The target is the flagellar protein FliT from Mitsuokella, or possibly one domain of it. The site is a helical surface where nonpolar patches are bordered by charged side chains. None of the binders described here has been made or assayed, so all structures and binding effects are predictions.

Target sequence: MSDEQRARAQAEEDFRLYLTLSEEMLKFISREDVEEFLDLQQQRDALVERMKENPATEAFREEAACRAIVARIQPIEQQLLYKAKAWLNKSRRQTAAVKNYSVTPLDVHPAGNFISRDS

Starting binder, a 71-residue minibinder: DDEEYEERLERIEIKIILYLAIIIVTFPQLLIDDEDRDRYREVVAIVFGDMDDEEAEIIEEVNDYEYLYNA

At the outset, the binder's first helix lies along the target's Val34, Phe37, Trp87 and Leu88. The following loop reaches the target's Phe15 and Tyr18, the second helix covers its Leu81 and Tyr82, and binder acids pair with its Lys85 and Arg92. Each candidate carries mutations in the binder and is compared with the parent, the best design up to that point.

Glu13→Ala + Glu55→Arg comes out behind in the prediction, with no reliable placement on the target. In the parent, both glutamates form salt bridges to the target's Arg92, and Glu55 also pairs with its Lys85. Removing both acids and facing that basic patch with an arginine probably turns attraction into repulsion.

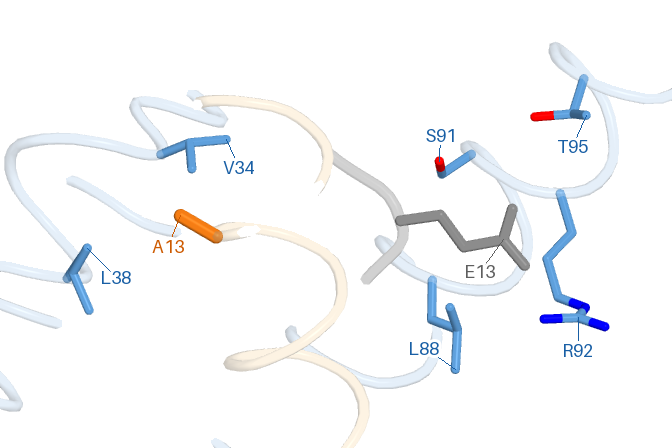
Glu13→Ala laid onto the parent's pose near the target's Leu88 and Arg92, with the old side chain gray, the new one orange and target residues blue. Here and below, any dashes link polar atoms that lie close in one sampled model; a bond that most other predictions lack is treated as absent in the text.

Glu13→Phe + Ile23→Lys is computed to be unfavorable and yields no trustworthy pose. Phenylalanine cannot keep the salt bridge to the target's Arg92, while lysine puts a charge where Ile23 rests against the target's Met25 and Phe37. Either could be responsible.

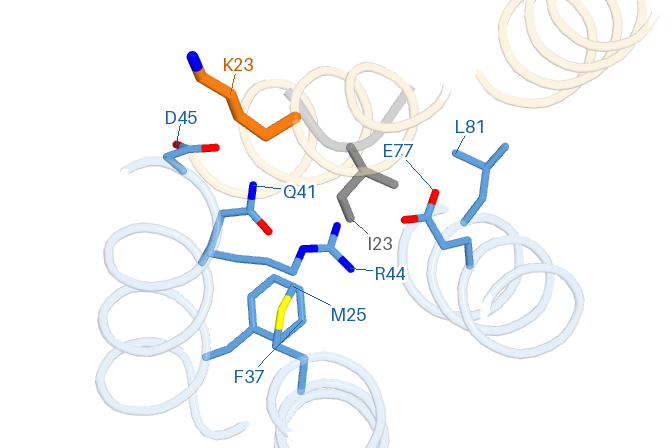
Ile23→Lys, with the target's Met25, Phe37 and Gln41.

Leu9→Ala + Ile23→Ala + Phe27→Val + Glu55→Gln is expected to hurt, and the docking is uncertain. Smaller side chains replace those that meet the target's Val98, Phe37 and Tyr18, respectively, and glutamine removes the charge facing its Lys85 and Arg92. The combination probably thins the interface in too many places.

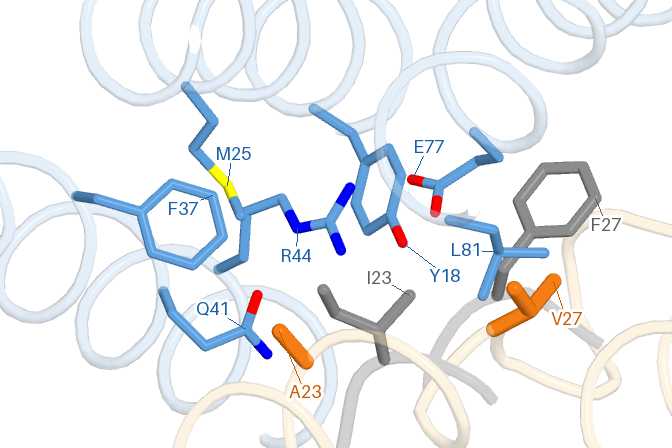
Ile23→Ala and Phe27→Val, with the target's Tyr18, Met25 and Phe37.

Ile17→Leu + Gln29→Arg + Tyr40→Phe + Val44→Asp falls behind in the prediction, without a dependable pose. In the parent, Ile17 touches the target's Leu88 and Tyr40 hydrogen-bonds to its Glu77. Arginine replaces a hydrogen-bond partner of the target's Lys52 with a like charge, and aspartate brings an acid near its nonpolar Leu81. These charges are plausible liabilities, but neither is isolated.

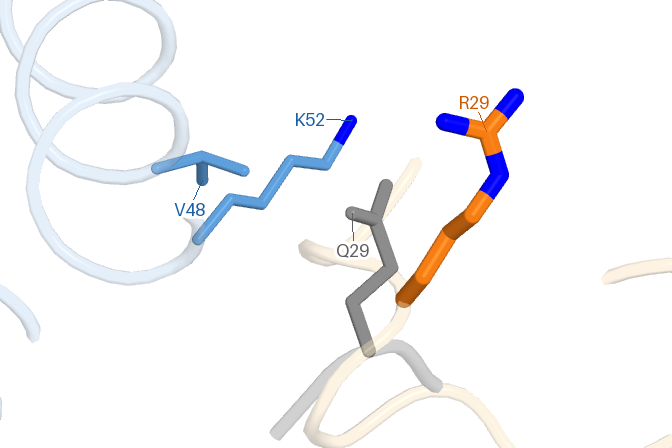
Gln29→Arg, with the target's Val48 and Lys52.

Tyr19→Asp + Leu20→Ile is computed to be unfavorable, and the binder finds no clear position. Tyr19 lies against the target's Val34, Phe37 and Leu38 and hydrogen-bonds to the Val34 backbone, a setting ill suited to a short, charged side chain. Isoleucine may also fit differently where Leu20 meets the target's Ala84 and Leu88.

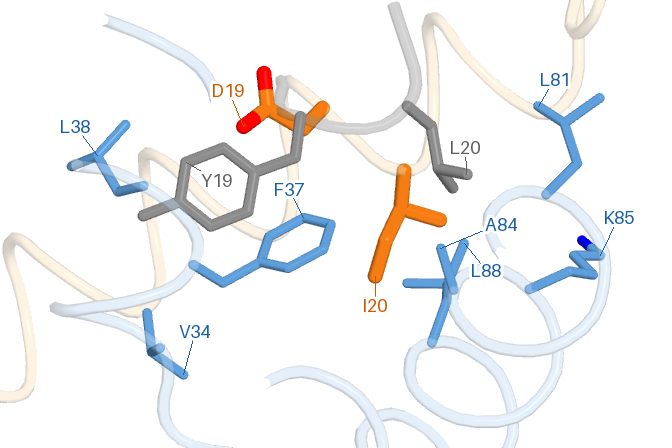
Leu20→Ile and Tyr19→Asp laid onto the parent's pose, with the target's Val34, Phe37, Leu38 and Leu88.

Leu31→Ile + Tyr40→Phe comes out far ahead in the prediction and becomes the parent. Leu31 only grazes the target's Val70 and Gln74, whereas Ile31 settles against Gln74. Phe40 gives up the hydrogen bond to the target's Glu77 but stays against Glu77 and Leu81 and adds Gln78.

The binder also shifts, leaving the target's Val98, while binder Arg8 pairs with target Glu35 and binder Ile12 reaches Glu35 and Trp87. Losing the hydroxyl may permit a better seating, although the credit belongs to the pair. Phe40 also appeared in an unfavorable candidate, so its value seems to depend on the accompanying mutations.

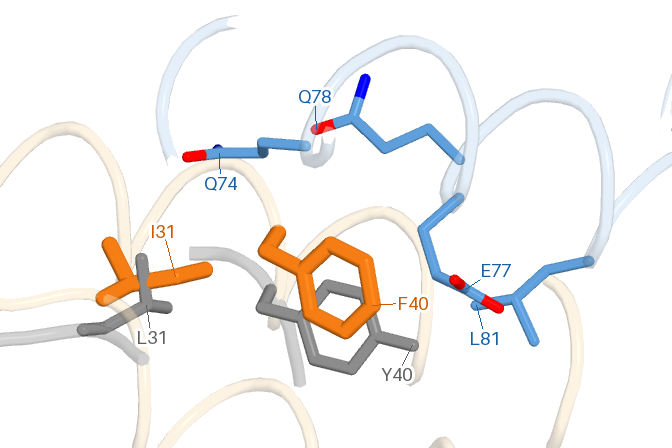
Tyr40→Phe and Leu31→Ile, with the old binder laid onto the new pose beside the target's Gln74, Glu77, Gln78 and Leu81.

Leu18→Ile + Val43→Tyr is expected to hurt badly. Position 18 has no persistent target contact in either form. Val43 sits against the target's Gln78 and Tyr82, but tyrosine only brushes its Leu88, and the binder moves, losing contacts made by its Ile31, Ile32 and Phe40. The ring may be too large for the valine's place.

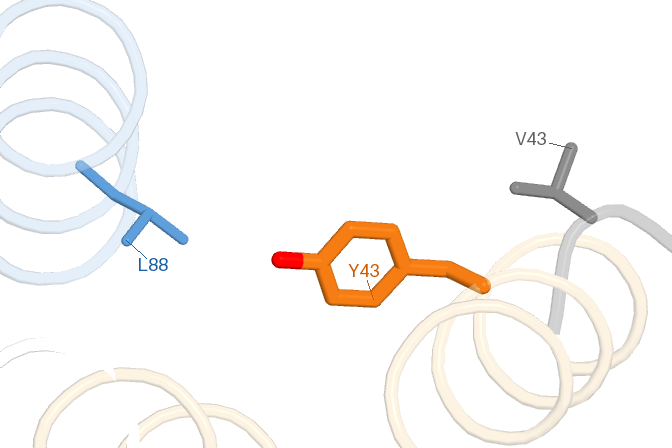
Val43→Tyr, with the old binder laid onto the new pose near the target's Leu88.

For Glu13→Asp + Tyr19→Gly, the prediction puts the candidate far behind, with no credible pose. In this parent, Glu13 lies along the target's Trp87 and Leu88 and hydrogen-bonds to Ser91, which the shorter aspartate may not reach. Glycine deletes the ring that meets the target's Phe37, Gln41 and Ala84, along with its hydrogen bond to Glu77, and tends to destabilize helices.

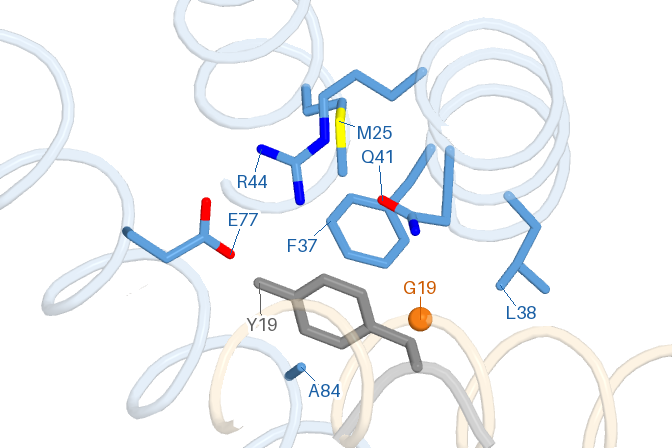
Tyr19→Gly laid onto the parent's pose, with the target's Phe37, Gln41, Glu77 and Ala84.

Leu20→His + Ile22→Thr + Asp50→Lys + Leu68→Glu is computed to be strongly unfavorable and leaves the pose unresolved. Histidine brings polarity to Leu20's contact with the target's Leu81 and Lys85. Lysine places a positive charge where Asp50 engages the target's Lys85 and Asn89. Ile22 and Leu68 have no regular target contact, so any effect there may act through the binder's fold.

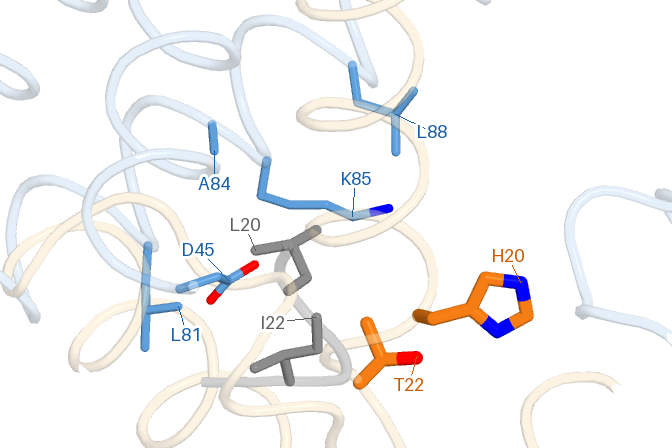
Leu20→His and Ile22→Thr laid onto the parent's pose, with the target's Asp45, Leu81 and Lys85.

Arg8→Asn + Glu13→Leu + Ala56→Lys + Ile58→Tyr comes out ahead in the prediction and is carried forward as the parent. Asn8 drops the salt bridge to the target's Glu35. Leu13 loses the hydrogen bond to its Ser91 but keeps contact with Trp87 and Leu88, whose nonpolar surfaces should suit leucine. Positions 56 and 58 make no lasting target contact before or after.

The pose shifts again: binder Glu10 now meets the target's Leu88 and Arg92 and hydrogen-bonds to Thr95, while binder Ile12 and Lys15 lose contacts. Leu13 is a reasonable explanation for the gain, but it is not tested alone.

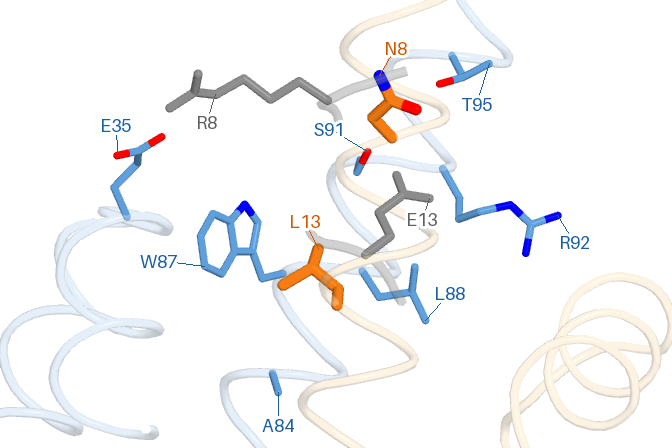
Glu13→Leu and Arg8→Asn, with the target's Glu35, Trp87, Leu88 and Ser91.

Ile24→Ala + Asp52→Ser is expected to hurt a great deal. Serine loses Asp52's salt bridge to the target's Arg92. Position 24 has no consistent target contact either way, yet nearby binder Thr26 and Phe27 let go of the target's Lys52 and Met51, respectively. The smaller alanine may loosen the binder's support for that region.

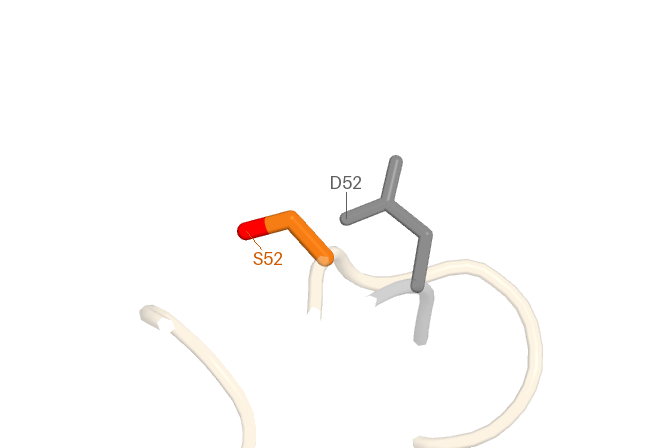
Asp52→Ser, with the old binder laid onto the new pose and no target residue close enough to be drawn.

With Asp33→Pro + Asp52→Ser, the computed effect is strongly unfavorable. The salt bridge to the target's Arg92 disappears again, which adds to the suspicion that Asp52 matters. Asp33 has no stable target contact, and proline only skims the target's Arg61, Val70 and Gln74. Its rigid backbone may reshape the loop, since binder Gln29 leaves Arg61 and binder Thr26 loses its backbone hydrogen bond to the target's Lys52.

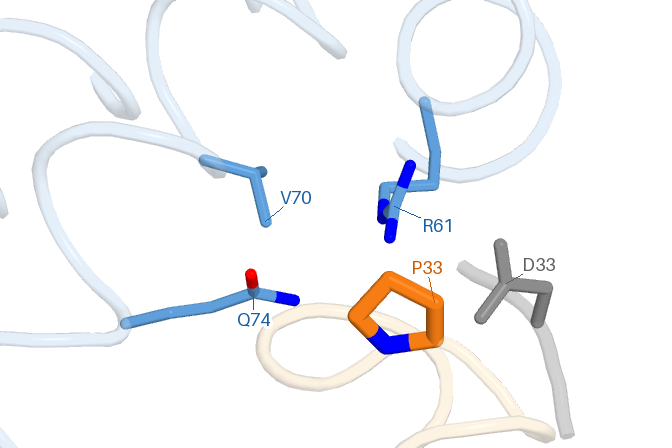
Asp33→Pro, with the target's Arg61, Val70 and Gln74.

Leu30→Thr + Asp33→Pro lands far behind in the prediction. Leu30 nestles against the target's Tyr18 and Ile73, and its backbone hydrogen-bonds to Gln74. The smaller, more polar threonine retains none of this and makes only glancing contact with the target's Phe15 and Arg61. The Thr26 and Gln29 contacts vanish as in the other Pro33 candidate, so proline may share the blame.

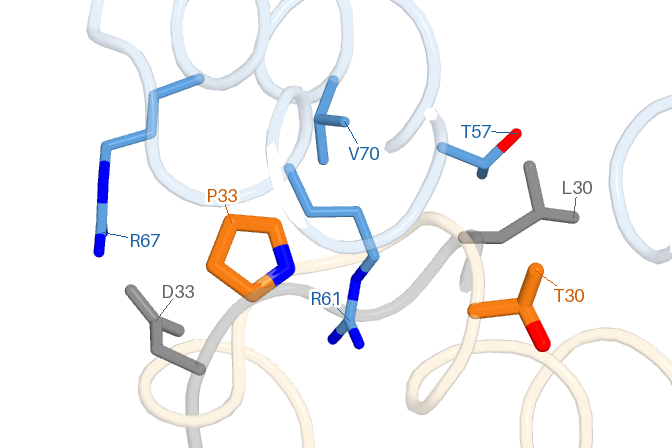
Leu30→Thr and Asp33→Pro, with the old binder laid onto the new pose beside the target's Arg61, Arg67 and Val70.

Val43→Tyr + Glu55→Gln is computed to be highly unfavorable. Val43 fits against the target's Gln78, Leu81 and Tyr82, while tyrosine finds no steady partner, again suggesting limited room. Neutral Gln55 loses the salt bridges to the target's Lys85 and Arg92 and keeps only a faint touch on Arg92.

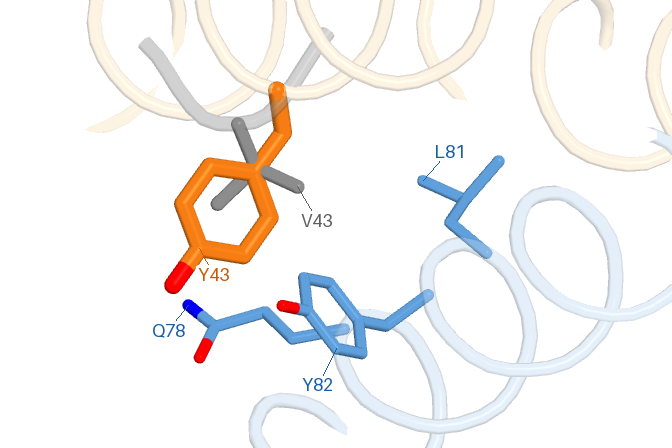
Val43→Tyr, with the target's Gln78, Leu81 and Tyr82.

Tyr19→Gln + Gln29→Glu + Leu30→Ile + Ile32→Leu comes out far behind in the prediction. Gln19 hydrogen-bonds to the target's Gln41 but loses tyrosine's bonds to Arg44 and Asp45. Glu29 hardly engages the target's Arg61, despite the opposite charge. Ile30 trades the target's Tyr18 and Ile73 for Phe15 and Met51, and Leu32 loses its Arg67 and only grazes Val70 and Gln74. Side-chain shape may matter in this loop even when hydrophobicity is preserved.

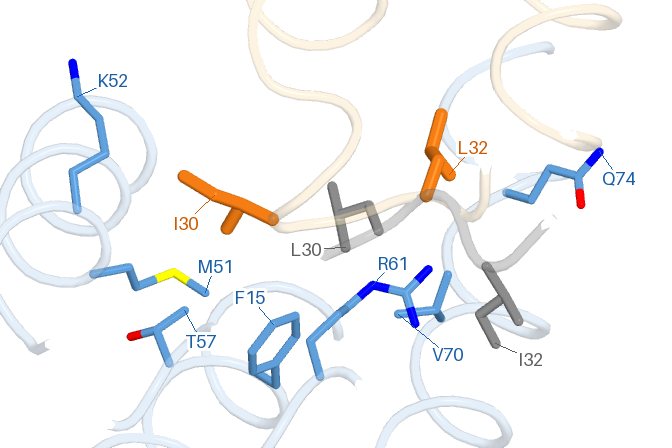
Leu30→Ile and Ile32→Leu, with the old binder laid onto the new pose beside the target's Phe15, Met51, Val70 and Gln74.

Glu3→Lys + Leu13→Asp is expected to hurt severely, and no convincing pose emerges. Glu3 has no sustained target contact, so suspicion falls on the short acid replacing leucine against the target's Trp87 and Leu88. Glutamate is tolerated here in earlier parents, perhaps because its longer chain can cover that surface while holding the charge away.

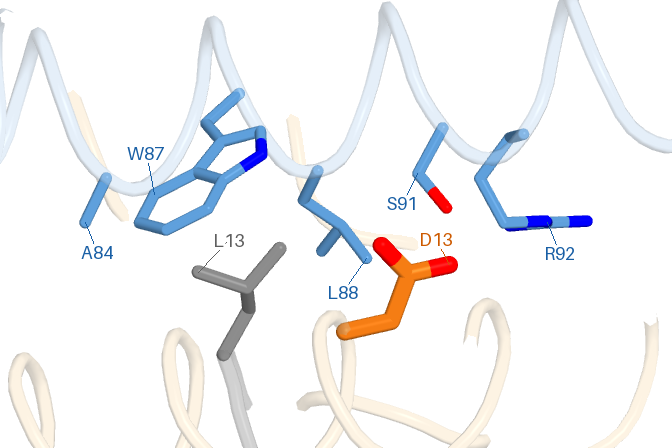
Leu13→Asp laid onto the parent's pose, with the target's Trp87, Leu88 and Ser91.

The best design overall carries Arg8→Asn + Glu13→Leu + Leu31→Ile + Tyr40→Phe + Ala56→Lys + Ile58→Tyr. It comes out far ahead of the start in the prediction, and its interface is modelled with confidence.

Final sequence: DDEEYEENLERILIKIILYLAIIIVTFPQLIIDDEDRDRFREVVAIVFGDMDDEEKEYIEEVNDYEYLYNA

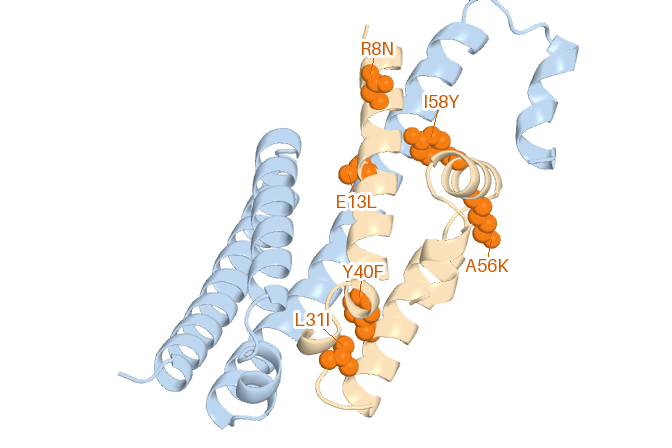
The whole final complex, with the target pale blue, the binder pale orange and side chains that differ from the start as orange spheres.

For this target, the predictions favor a nonpolar center with acids at one edge, though every mutation was judged in combination. In the binder's first helix, they favor Leu13 against the target's Trp87 and Leu88, Leu20 against its Leu80 and Leu81, and Tyr19 with the reach to hydrogen-bond to its Arg44 and Asp45. In the loop, they favor aromatic Phe27 and branched, nonpolar Leu30 around the target's Tyr18, with Ile32 against its Arg67 and Val70. Binder Phe40, introduced with Ile31, and compact Val43 cover the target's Leu81. The target's Lys85 and Arg92 call for negative charge, supplied by binder Asp50, Asp52, Glu54 and Glu55.

The predictions argue against neutralizing or reversing the charge at binder positions 50, 52 and 55, and against aspartate at 13, a smaller residue at 19, tyrosine at 43, proline at 33, or threonine or isoleucine at 30. Because the modelled pose shifts between parents, each new mutation is best weighed against the current parent's contacts.